# Minibinder design against an Acinetobacter phage tail protein

The target is a phage tail protein from Acinetobacter, or possibly one domain of it.

Target sequence: MGYIVKLTDSGKYLIPDNEGLLTTTDSKEKAVEFGQIDDEESAKLTAHSFSGGMTTGVDFIIEKV

Starting binder: SEGRRIFNEFVSLQKEFSELMNKLKNAEKGSKEFEELEEEIEEVIEESEDLLEELKEVLEESEGDERDEIRSIIRVMKWVIKNDIKHLNKLVQ

Computed backbone of the complex, before any changes:
């Protein structure tokens, strides 16, 4: 059981690339396999890191999977 | 737990990173302010890397569920640090 990050503007999900840089995918299956995060706090931090800083959190949804 | 303490410190550093990056975005490139902010951000990244190395040491002494939790935290910390560096590089160029 874990979490994935969904971008509200695009509907895409966060995954790491082969080098560990955060990027996006249309595939929920790939996000579950490669971008799954064990706890909600870590998922929120990952979302903020992708955005390049802290926002009020309106750009992301943390989905339980 | 020791892993959770280290992660909480890491989260605090990322809040500082975010605040400094906001200031850097609004600073004039080439100014003294820009250079000073860049140095402060580089220090925050170095501190973040030091926490990651500390957590790796804690991992070596951990077992069971705690070990699984620490591995998960390390994975996220690695992503965040790499992306922090990427974001700084974008602004500095």
């Amino acid at each position: 059981m874990g979490y994935i990050v969904k971008l509200t503007d695009s509907g895409k999900y966060l995954i790491p690339d082969n080098e560990g840089l955060l990027t996006t995918t249309d595939s929920k299956e790939k996000a579950v396999e490669f971008g799954q995060i064990d706890d909600e706090e870590s998922a929120k931090l990952t979302a903020h890191s992708f955005s390049g800083g802290m926002t009020t959190g309106v750009d992301f949804i943390i989905e339980k999977v | 737990s020791e892993g959770r303490r280290i992660f909480n410190e890491f989260v605090s550093l990322q809040k500082e990173f975010s605040e400094l990056m906001n200031k850097l975005k609004n600073a004039e490139k080439g100014s003294k302010e820009f250079e000073e902010l860049e140095e402060e951000i580089e220090e925050v990244i170095e501190e973040s890397e030091d926490l990651l190395e500390e957590l790796k040491e804690v991992l070596e002494e951990s077992e069971g569920d705690e070990r699984d939790e620490i591995r998960s935290i390390i994975r996220v910390m690695k992503w965040v640090i790499k992306n922090d560096i990427k974001h700084l590089n974008k602004l500095v160029q």

All structures and binding effects described here come from computed predictions, not from measurements.

## 1. Arg4Tyr/Gln14Val

With Arg4Tyr/Gln14Val, the binder is predicted to rank far below the starting design. On binder helix 1, Arg4 forms a salt bridge with target Glu41, whereas the uncharged tyrosine finds no lasting partner. Val14 still rests against target Leu45, as the glutamine does. The lost charge pair is a plausible cause, but the substitutions are not tested separately. The starting design remains the current lead.

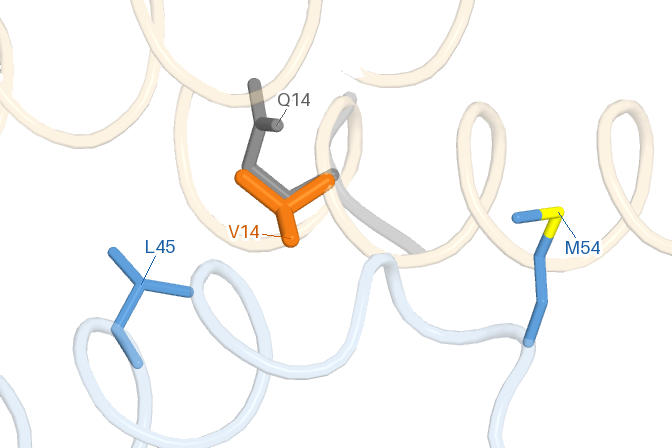
Gln14Val beside target Leu45 and Met54, with the old side chain in gray, the new one in orange and target residues in blue. Throughout, dashed lines are the polar contacts of just the one model drawn; some don't hold up in repeat predictions, and the text doesn't count them.

## 2. Asn83Ile/Asp84Asn

If Asn83Ile/Asp84Asn is introduced, binding is expected to weaken. On binder helix 3, Ile83 keeps the contact with target Leu22 and adds Ser49 and Phe50, while Asn84 turns a glancing contact with target Ser49 into a hydrogen bond. Binder Lys86, however, comes away from target Leu21. That loss, or the removal of a polar group at position 83, may outweigh the gains. Neither substitution is kept.

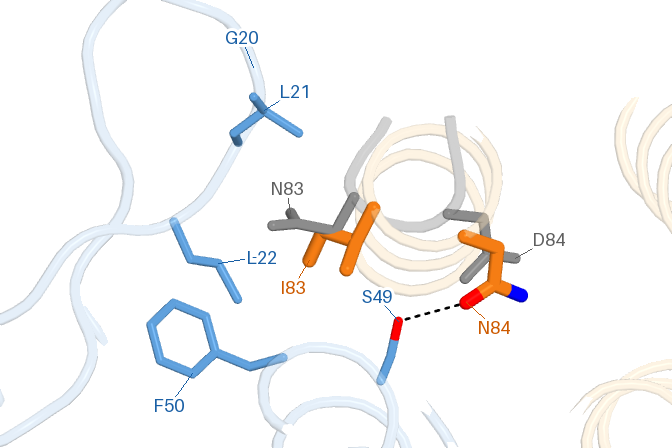
Asn83Ile/Asp84Asn with target Leu21, Leu22, Ser49 and Phe50.

## 3. Lys15Glu/Ile73Met

Introducing Lys15Glu/Ile73Met leaves predicted affinity about the same. On helix 1, Glu15 settles against target Met54, which the lysine only grazes. On helix 3, neither isoleucine nor methionine at position 73 holds a contact with the target. Both positions appear peripheral, and the current lead stays.

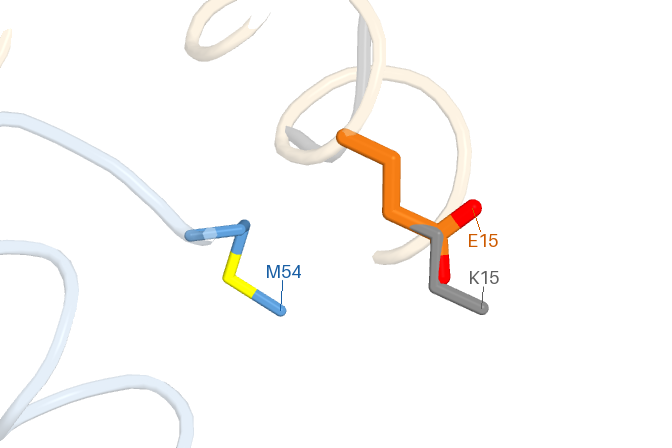
Lys15Glu next to target Met54.

## 4. Val76Tyr/Asn83Ile

With Val76Tyr/Asn83Ile, the binder is predicted to fall far below the current lead. Val76, on helix 3, normally sits against target Ser42, and binder Asn83 against target Leu22. The variant cannot be placed reliably on the target, so its contacts are unknown. A tyrosine ring may be too large for the space that valine fills, although Ile83 could share the blame. The pair is dropped.

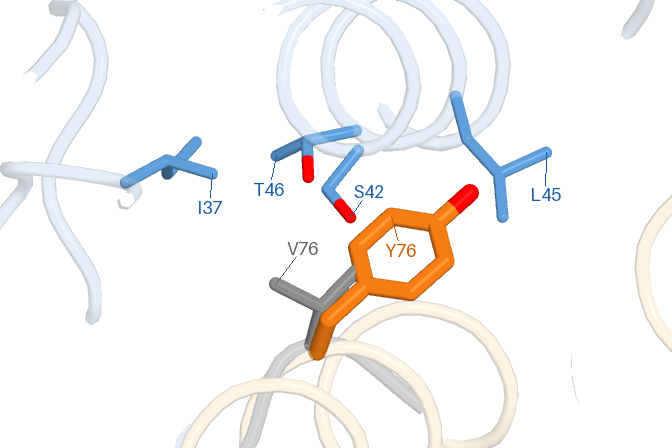
Val76Tyr, laid onto the earlier design's pose, with target Ile37, Ser42, Leu45 and Thr46.

## 5. Ser18Tyr/Trp79Tyr

If Ser18Tyr/Trp79Tyr is introduced, modelled binding weakens sharply. Trp79, on helix 3, spans target Pro16, Leu22, Gly35, Ile37 and Thr46, but the smaller tyrosine reaches only Pro16 and Leu22. On helix 1, Tyr18 lies along the target's Gly52 to Met54 loop without the serine's hydrogen bond to the Met54 backbone. Binder Asn83 also shifts from target Leu22 to Ser49, and binder Lys86 leaves target Leu21. Either substitution could be costly, and neither is carried forward.

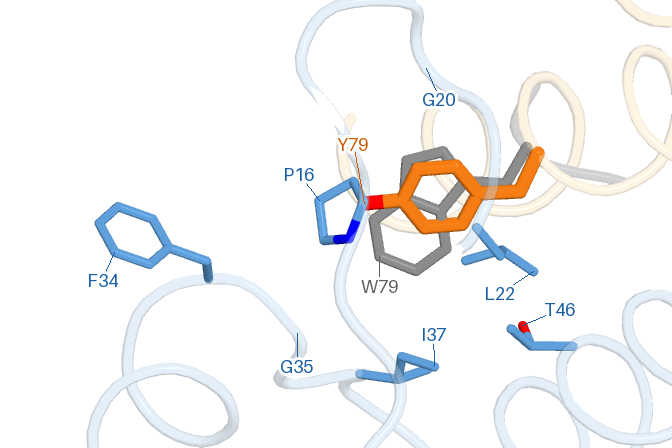
Trp79Tyr among target Pro16, Leu22, Gly35, Ile37 and Thr46.

## 6. Phe10Tyr/Lys82Met

Introducing Phe10Tyr/Lys82Met lowers predicted affinity. Either ring at position 10, on helix 1, leans on target Leu45. On helix 3, Met82 keeps target Glu19 and Gly20 and adds Leu21, but cannot donate the lysine's hydrogen bond to the Glu19 backbone. Binder Asn83 and Asp84 gain hydrogen bonds to target Ser49. The cost may lie in the lost backbone bond or in a hydroxyl placed near a nonpolar surface. The current lead is unchanged.

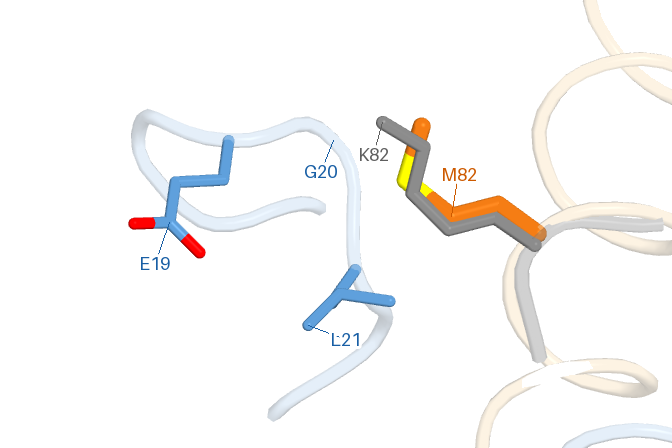
Lys82Met alongside target Glu19, Gly20 and Leu21.

## 7. Arg75Gly/Lys86Arg

With Arg75Gly/Lys86Arg, the binder is expected to rank below the current lead. Arg75, on helix 3, hydrogen bonds to the backbone of target Phe34 and Gln36. Glycine loses those bonds and is also a poor helix former. Further along the helix, Arg86 stays on target Leu21 and adds a hydrogen bond to the Leu22 backbone. The glycine is the likelier liability, though it is not isolated, and both substitutions are set aside.

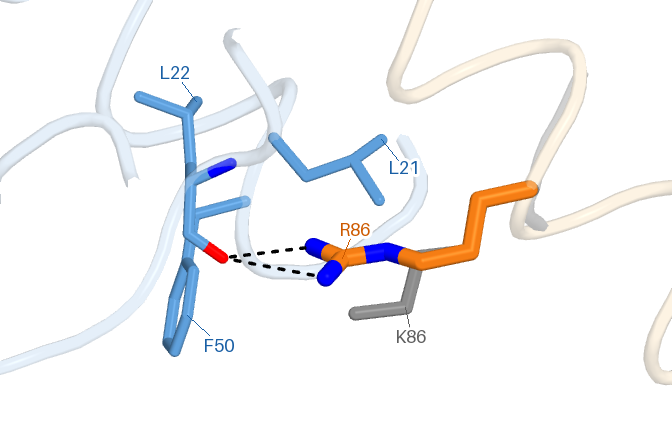
Lys86Arg near target Leu21, Leu22 and Phe50.

## 8. Gln14Ala/Asn83Ile

If Gln14Ala/Asn83Ile is introduced, binding is predicted to weaken. The short Ala14 scarcely reaches target Leu45, while Ile83 again touches target Leu22, Ser49 and Phe50. Binder Lys15 and Asp84 engage target Met54 and Ser49, respectively, but binder Lys86 loses target Leu21 and binder His87 loses its bond to the target's Phe50 backbone. Designs 2, 4 and 8 together cast suspicion on Ile83, although none tests it alone. The pair is not kept.

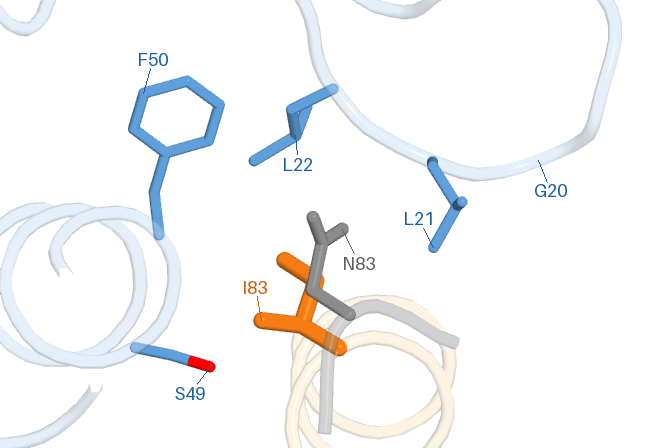
Asn83Ile with target Leu21, Leu22, Ser49 and Phe50.

## 9. Trp79Ile

Introducing Trp79Ile lowers the computed affinity. Isoleucine retains target Pro16 and Leu22 but gives up Gly35, Ile37 and Thr46. New contacts from binder Lys15 to target Met54 and from binder Asn83 to target Leu21 do not compensate. This suggests that the site needs the breadth of the indole ring as well as its hydrophobicity. Trp79 stays.

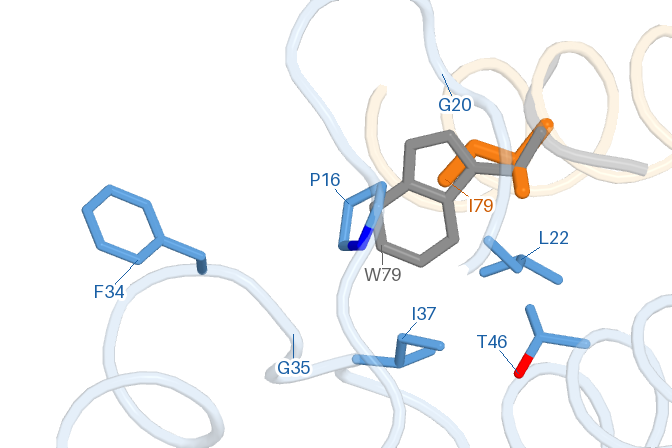
Trp79Ile among target Pro16, Leu22, Gly35, Ile37 and Thr46.

## 10. Phe7Trp/Ser18Ala

With Phe7Trp/Ser18Ala, the binder is predicted to rank alongside the current lead. On helix 1, Trp7 covers target Glu41, Ser42 and Leu45 as the phenylalanine does, and adds a hydrogen bond to Glu41. Ala18 stays against target Gly53 and Met54 but has no hydroxyl for the Met54 backbone. Binder Asn83 gains a hydrogen bond to target Ser49. The gains and losses may cancel, or each may be small. The current lead is retained.

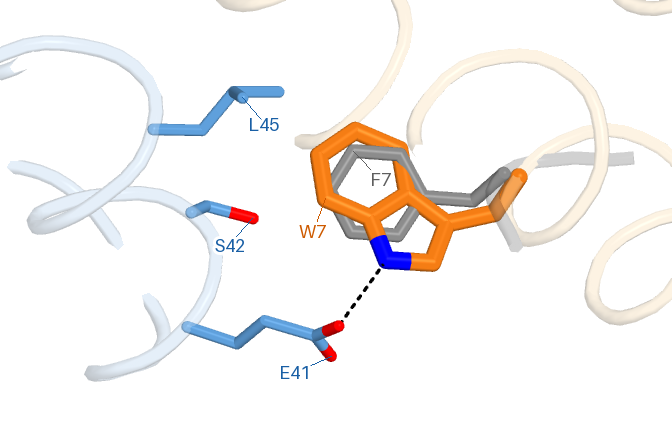
Phe7Trp beside target Glu41, Ser42 and Leu45.

## 11. Arg4Asn/Trp79His

If Arg4Asn/Trp79His is introduced, binding is expected to weaken greatly. No dependable bound arrangement emerges, so only the old contacts offer clues. Asparagine lacks the charge that pairs with target Glu41, and histidine is smaller and more polar than the tryptophan bridging target Leu22 and Ile37. Weakening both helices' attachments at once probably explains the result. Both substitutions are dropped.

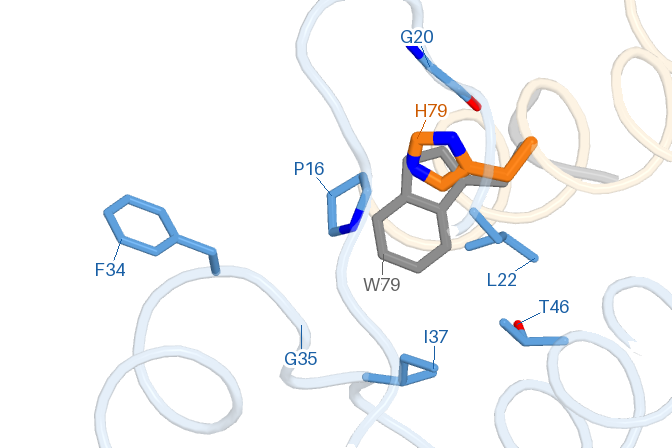
Trp79His with target Pro16, Leu22, Gly35, Ile37 and Thr46.

## 12. Val80His

Introducing Val80His lowers predicted affinity sharply. In the current lead, Val80 on helix 3 nestles against target Leu45 and Ser49. With histidine there, the binder's position on the target becomes uncertain. A larger, polar ring probably cannot fit where the binder and target helices meet so closely. Val80 stays.

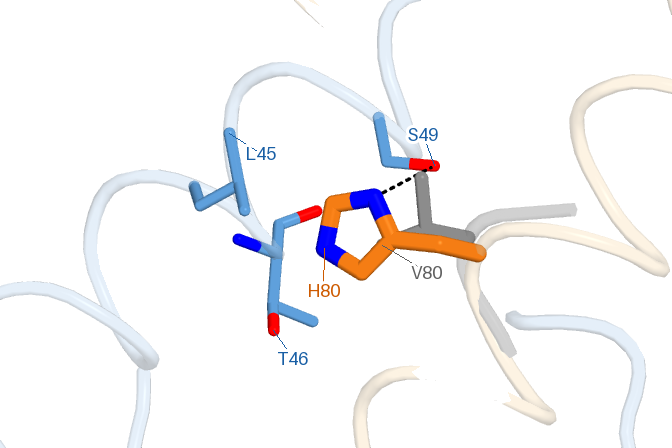
Val80His next to target Leu45, Thr46 and Ser49.

## 13. Ile73Leu/Lys86His

With Ile73Leu/Lys86His, the binder is predicted to rank above the current lead. Leu73 brushes target Asp39 and Ser42, where isoleucine has no persistent contact, and His86 takes over the lysine's place on target Leu21. Elsewhere, binder Arg4 gains a salt bridge to target Asp39, binder Lys15 meets target Met54, and binder Asn83 meets target Leu21. The benefit may come from closer seating overall and cannot be assigned to either substitution. This design becomes the current lead.

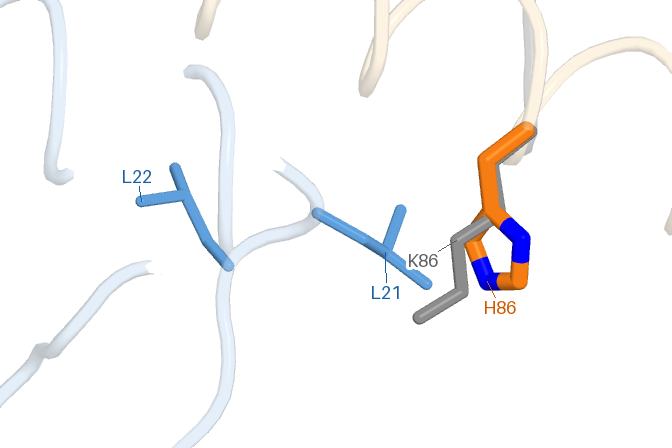
Lys86His beside target Leu21 and Leu22.

## 14. Asn83Arg

If Asn83Arg is introduced, modelled binding becomes much weaker. In the current lead, Asn83 lies against target Leu21 and Leu22 and hydrogen bonds to the Leu22 backbone. Arginine keeps that bond and reaches target Phe50, touching it and bonding to its backbone, but loses the close fit against the leucines. Binder Trp79 also loses a contact with target Gly20. The long, charged side chain seems to disturb this largely nonpolar site, and it is not kept.

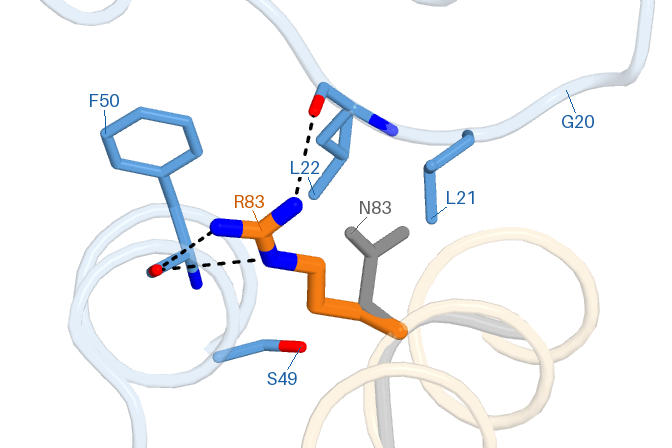
Asn83Arg with target Gly20, Leu21, Leu22 and Phe50.

## 15. Arg4Lys

Introducing Arg4Lys keeps predicted affinity about level. Arginine pairs with target Asp39 and Glu41, and lysine with Glu41 alone. A positive charge near this acidic patch may be enough, which would fit the poor outcomes of the paired substitutions that remove it in designs 1 and 11. The current lead keeps Arg4.

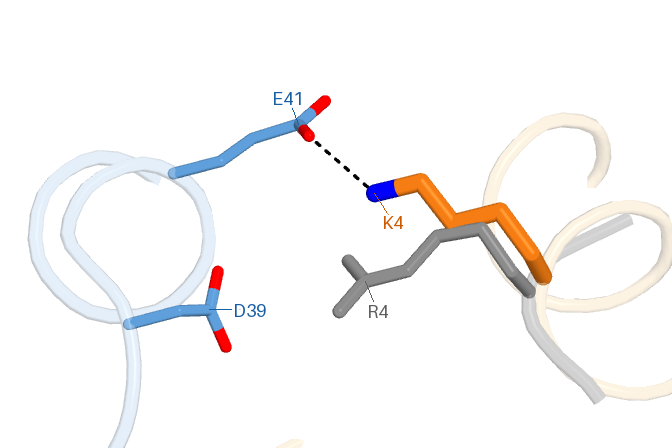
Arg4Lys near target Asp39 and Glu41.

## 16. Gln14Phe/Ser62Ala

With Gln14Phe/Ser62Ala, the binder is expected to rank above the current lead. Gln14 touches only target Leu45, whereas the phenyl ring extends across Leu45, His48, Ser49 and Gly53, where the target helix runs into a loop. Binder Ser18 loses its packing against target Met54. Position 62 lies in a binder loop and does not engage the target before or after, so Phe14 is the likelier contributor. Both substitutions join the current lead.

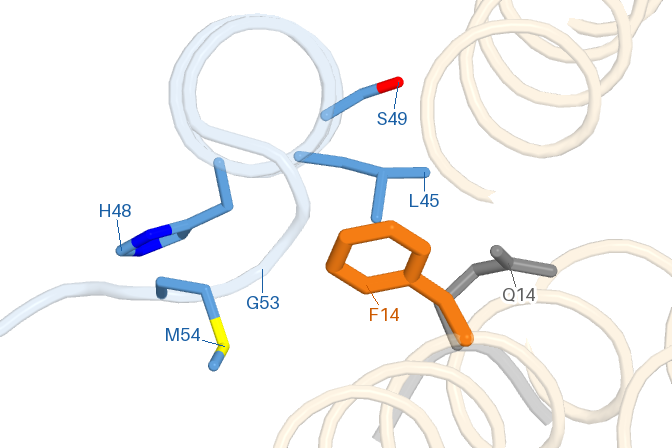
Gln14Phe with target Leu45, His48, Ser49, Gly53 and Met54.

## 17. Phe14Ser

If Phe14Ser is introduced, binding is predicted to weaken. Serine keeps target Leu45 but cannot reach His48, Ser49 or Gly53. New hydrogen bonds to target Ser49, from binder Asp84 and the backbone of binder Val80, do not make up the difference. Because Ala62 is still present, this result supports a contribution from the ring itself. Phe14 stays.

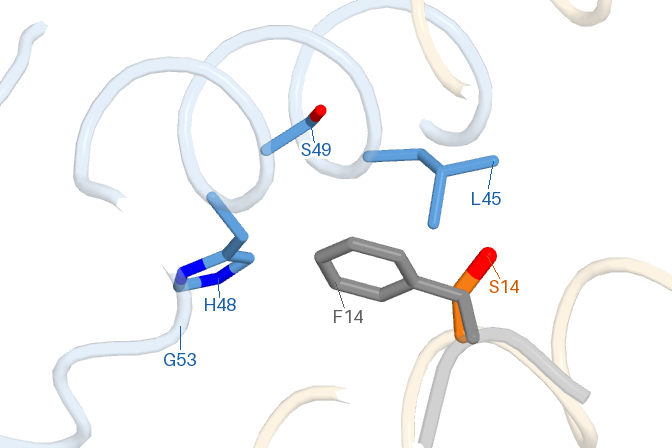
Phe14Ser beside target Leu45, His48, Ser49 and Gly53.

## 18. Trp79Lys

Introducing Trp79Lys greatly lowers the computed affinity. Lysine loses the tryptophan's broad footprint and only skims target Gly20 and Ile37. Binder Arg75 trades its bond to the target's Gln36 backbone for a salt bridge with Asp38, and binder Lys82 and Asn83 lose packing against target Glu19 and Leu21, respectively. A flexible, charged chain appears ill suited to this hydrophobic site, despite some gains elsewhere. The current lead stands.

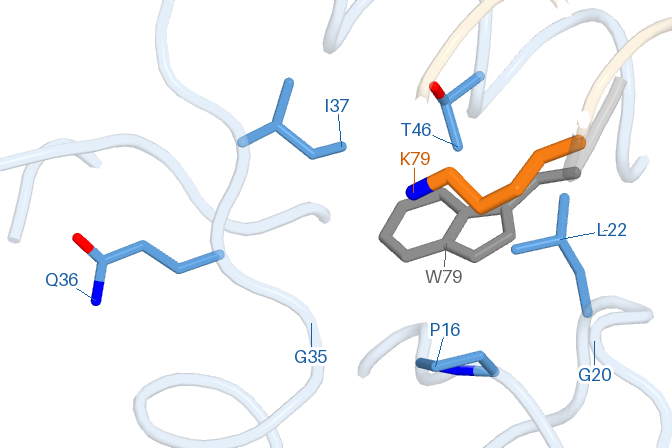
Trp79Lys among target Pro16, Gly20, Leu22, Ile37 and Thr46.

## 19. Asn83Gln

With Asn83Gln, the binder is predicted to rank above the current lead. Glutamine preserves the contacts with target Leu21 and Leu22 and the hydrogen bond to the Leu22 backbone, and also reaches target Ser49. Binder Ser18 regains its packing against target Met54. The extra methylene seems to add reach while retaining the neutral amide that isoleucine and arginine lack. The substitution is kept.

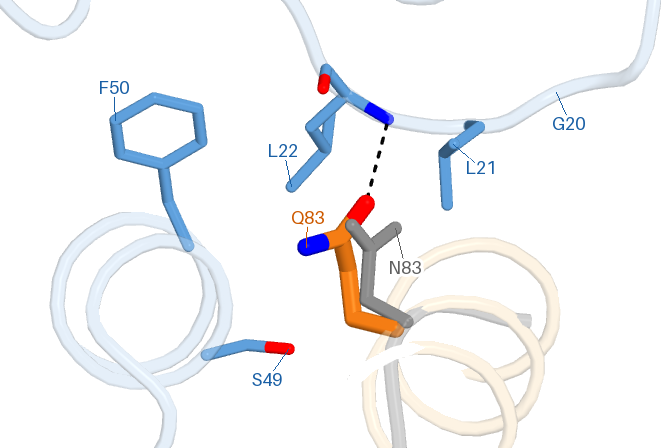
Asn83Gln with target Leu21, Leu22, Ser49 and Phe50.

## Final design

Design 19 is the best overall and carries Gln14Phe/Ser62Ala/Ile73Leu/Asn83Gln/Lys86His. It is predicted to bind far better than the starting design, and its interface is modelled with confidence.

Final binder: SEGRRIFNEFVSLFKEFSELMNKLKNAEKGSKEFEELEEEIEEVIEESEDLLEELKEVLEEAEGDERDEIRSLIRVMKWVIKQDIHHLNKLVQ

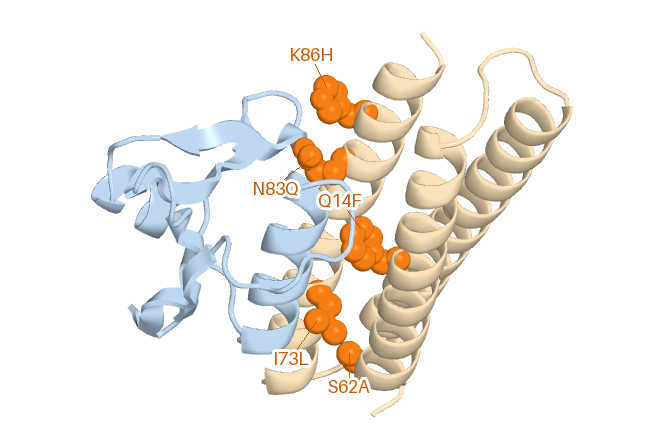
The whole final complex, with the target in pale blue, the binder in pale orange and the side chains that differ from the start as orange spheres.

## What this target wants from a binder

The predictions favor a hydrophobic center on binder helix 3, with tryptophan at 79 spanning the site around target Pro16, Leu22 and Ile37, and small nonpolar residues at 76 and 80 against the target helix. On helix 1, they favor aromatic rings at 7, 10 and 14 around target Leu45, with the clearest evidence for phenylalanine at 14.

Around that center, the favored binder has a positive charge at 4 for target Asp39 or Glu41, and glutamine at 83 for the target's Leu22 backbone. Binder Ser18, Arg75, Lys82 and His87 also hydrogen bond to the target backbone, though none is tested alone. Binder Leu73 and His86 are favored as a pair.

The predictions disfavor smaller or charged residues at 79, bulk at 80 and probably 76, and arginine or possibly isoleucine at 83. They also suggest that a new contact seldom pays when it costs an existing backbone hydrogen bond or the packing around target Leu21 and Leu22.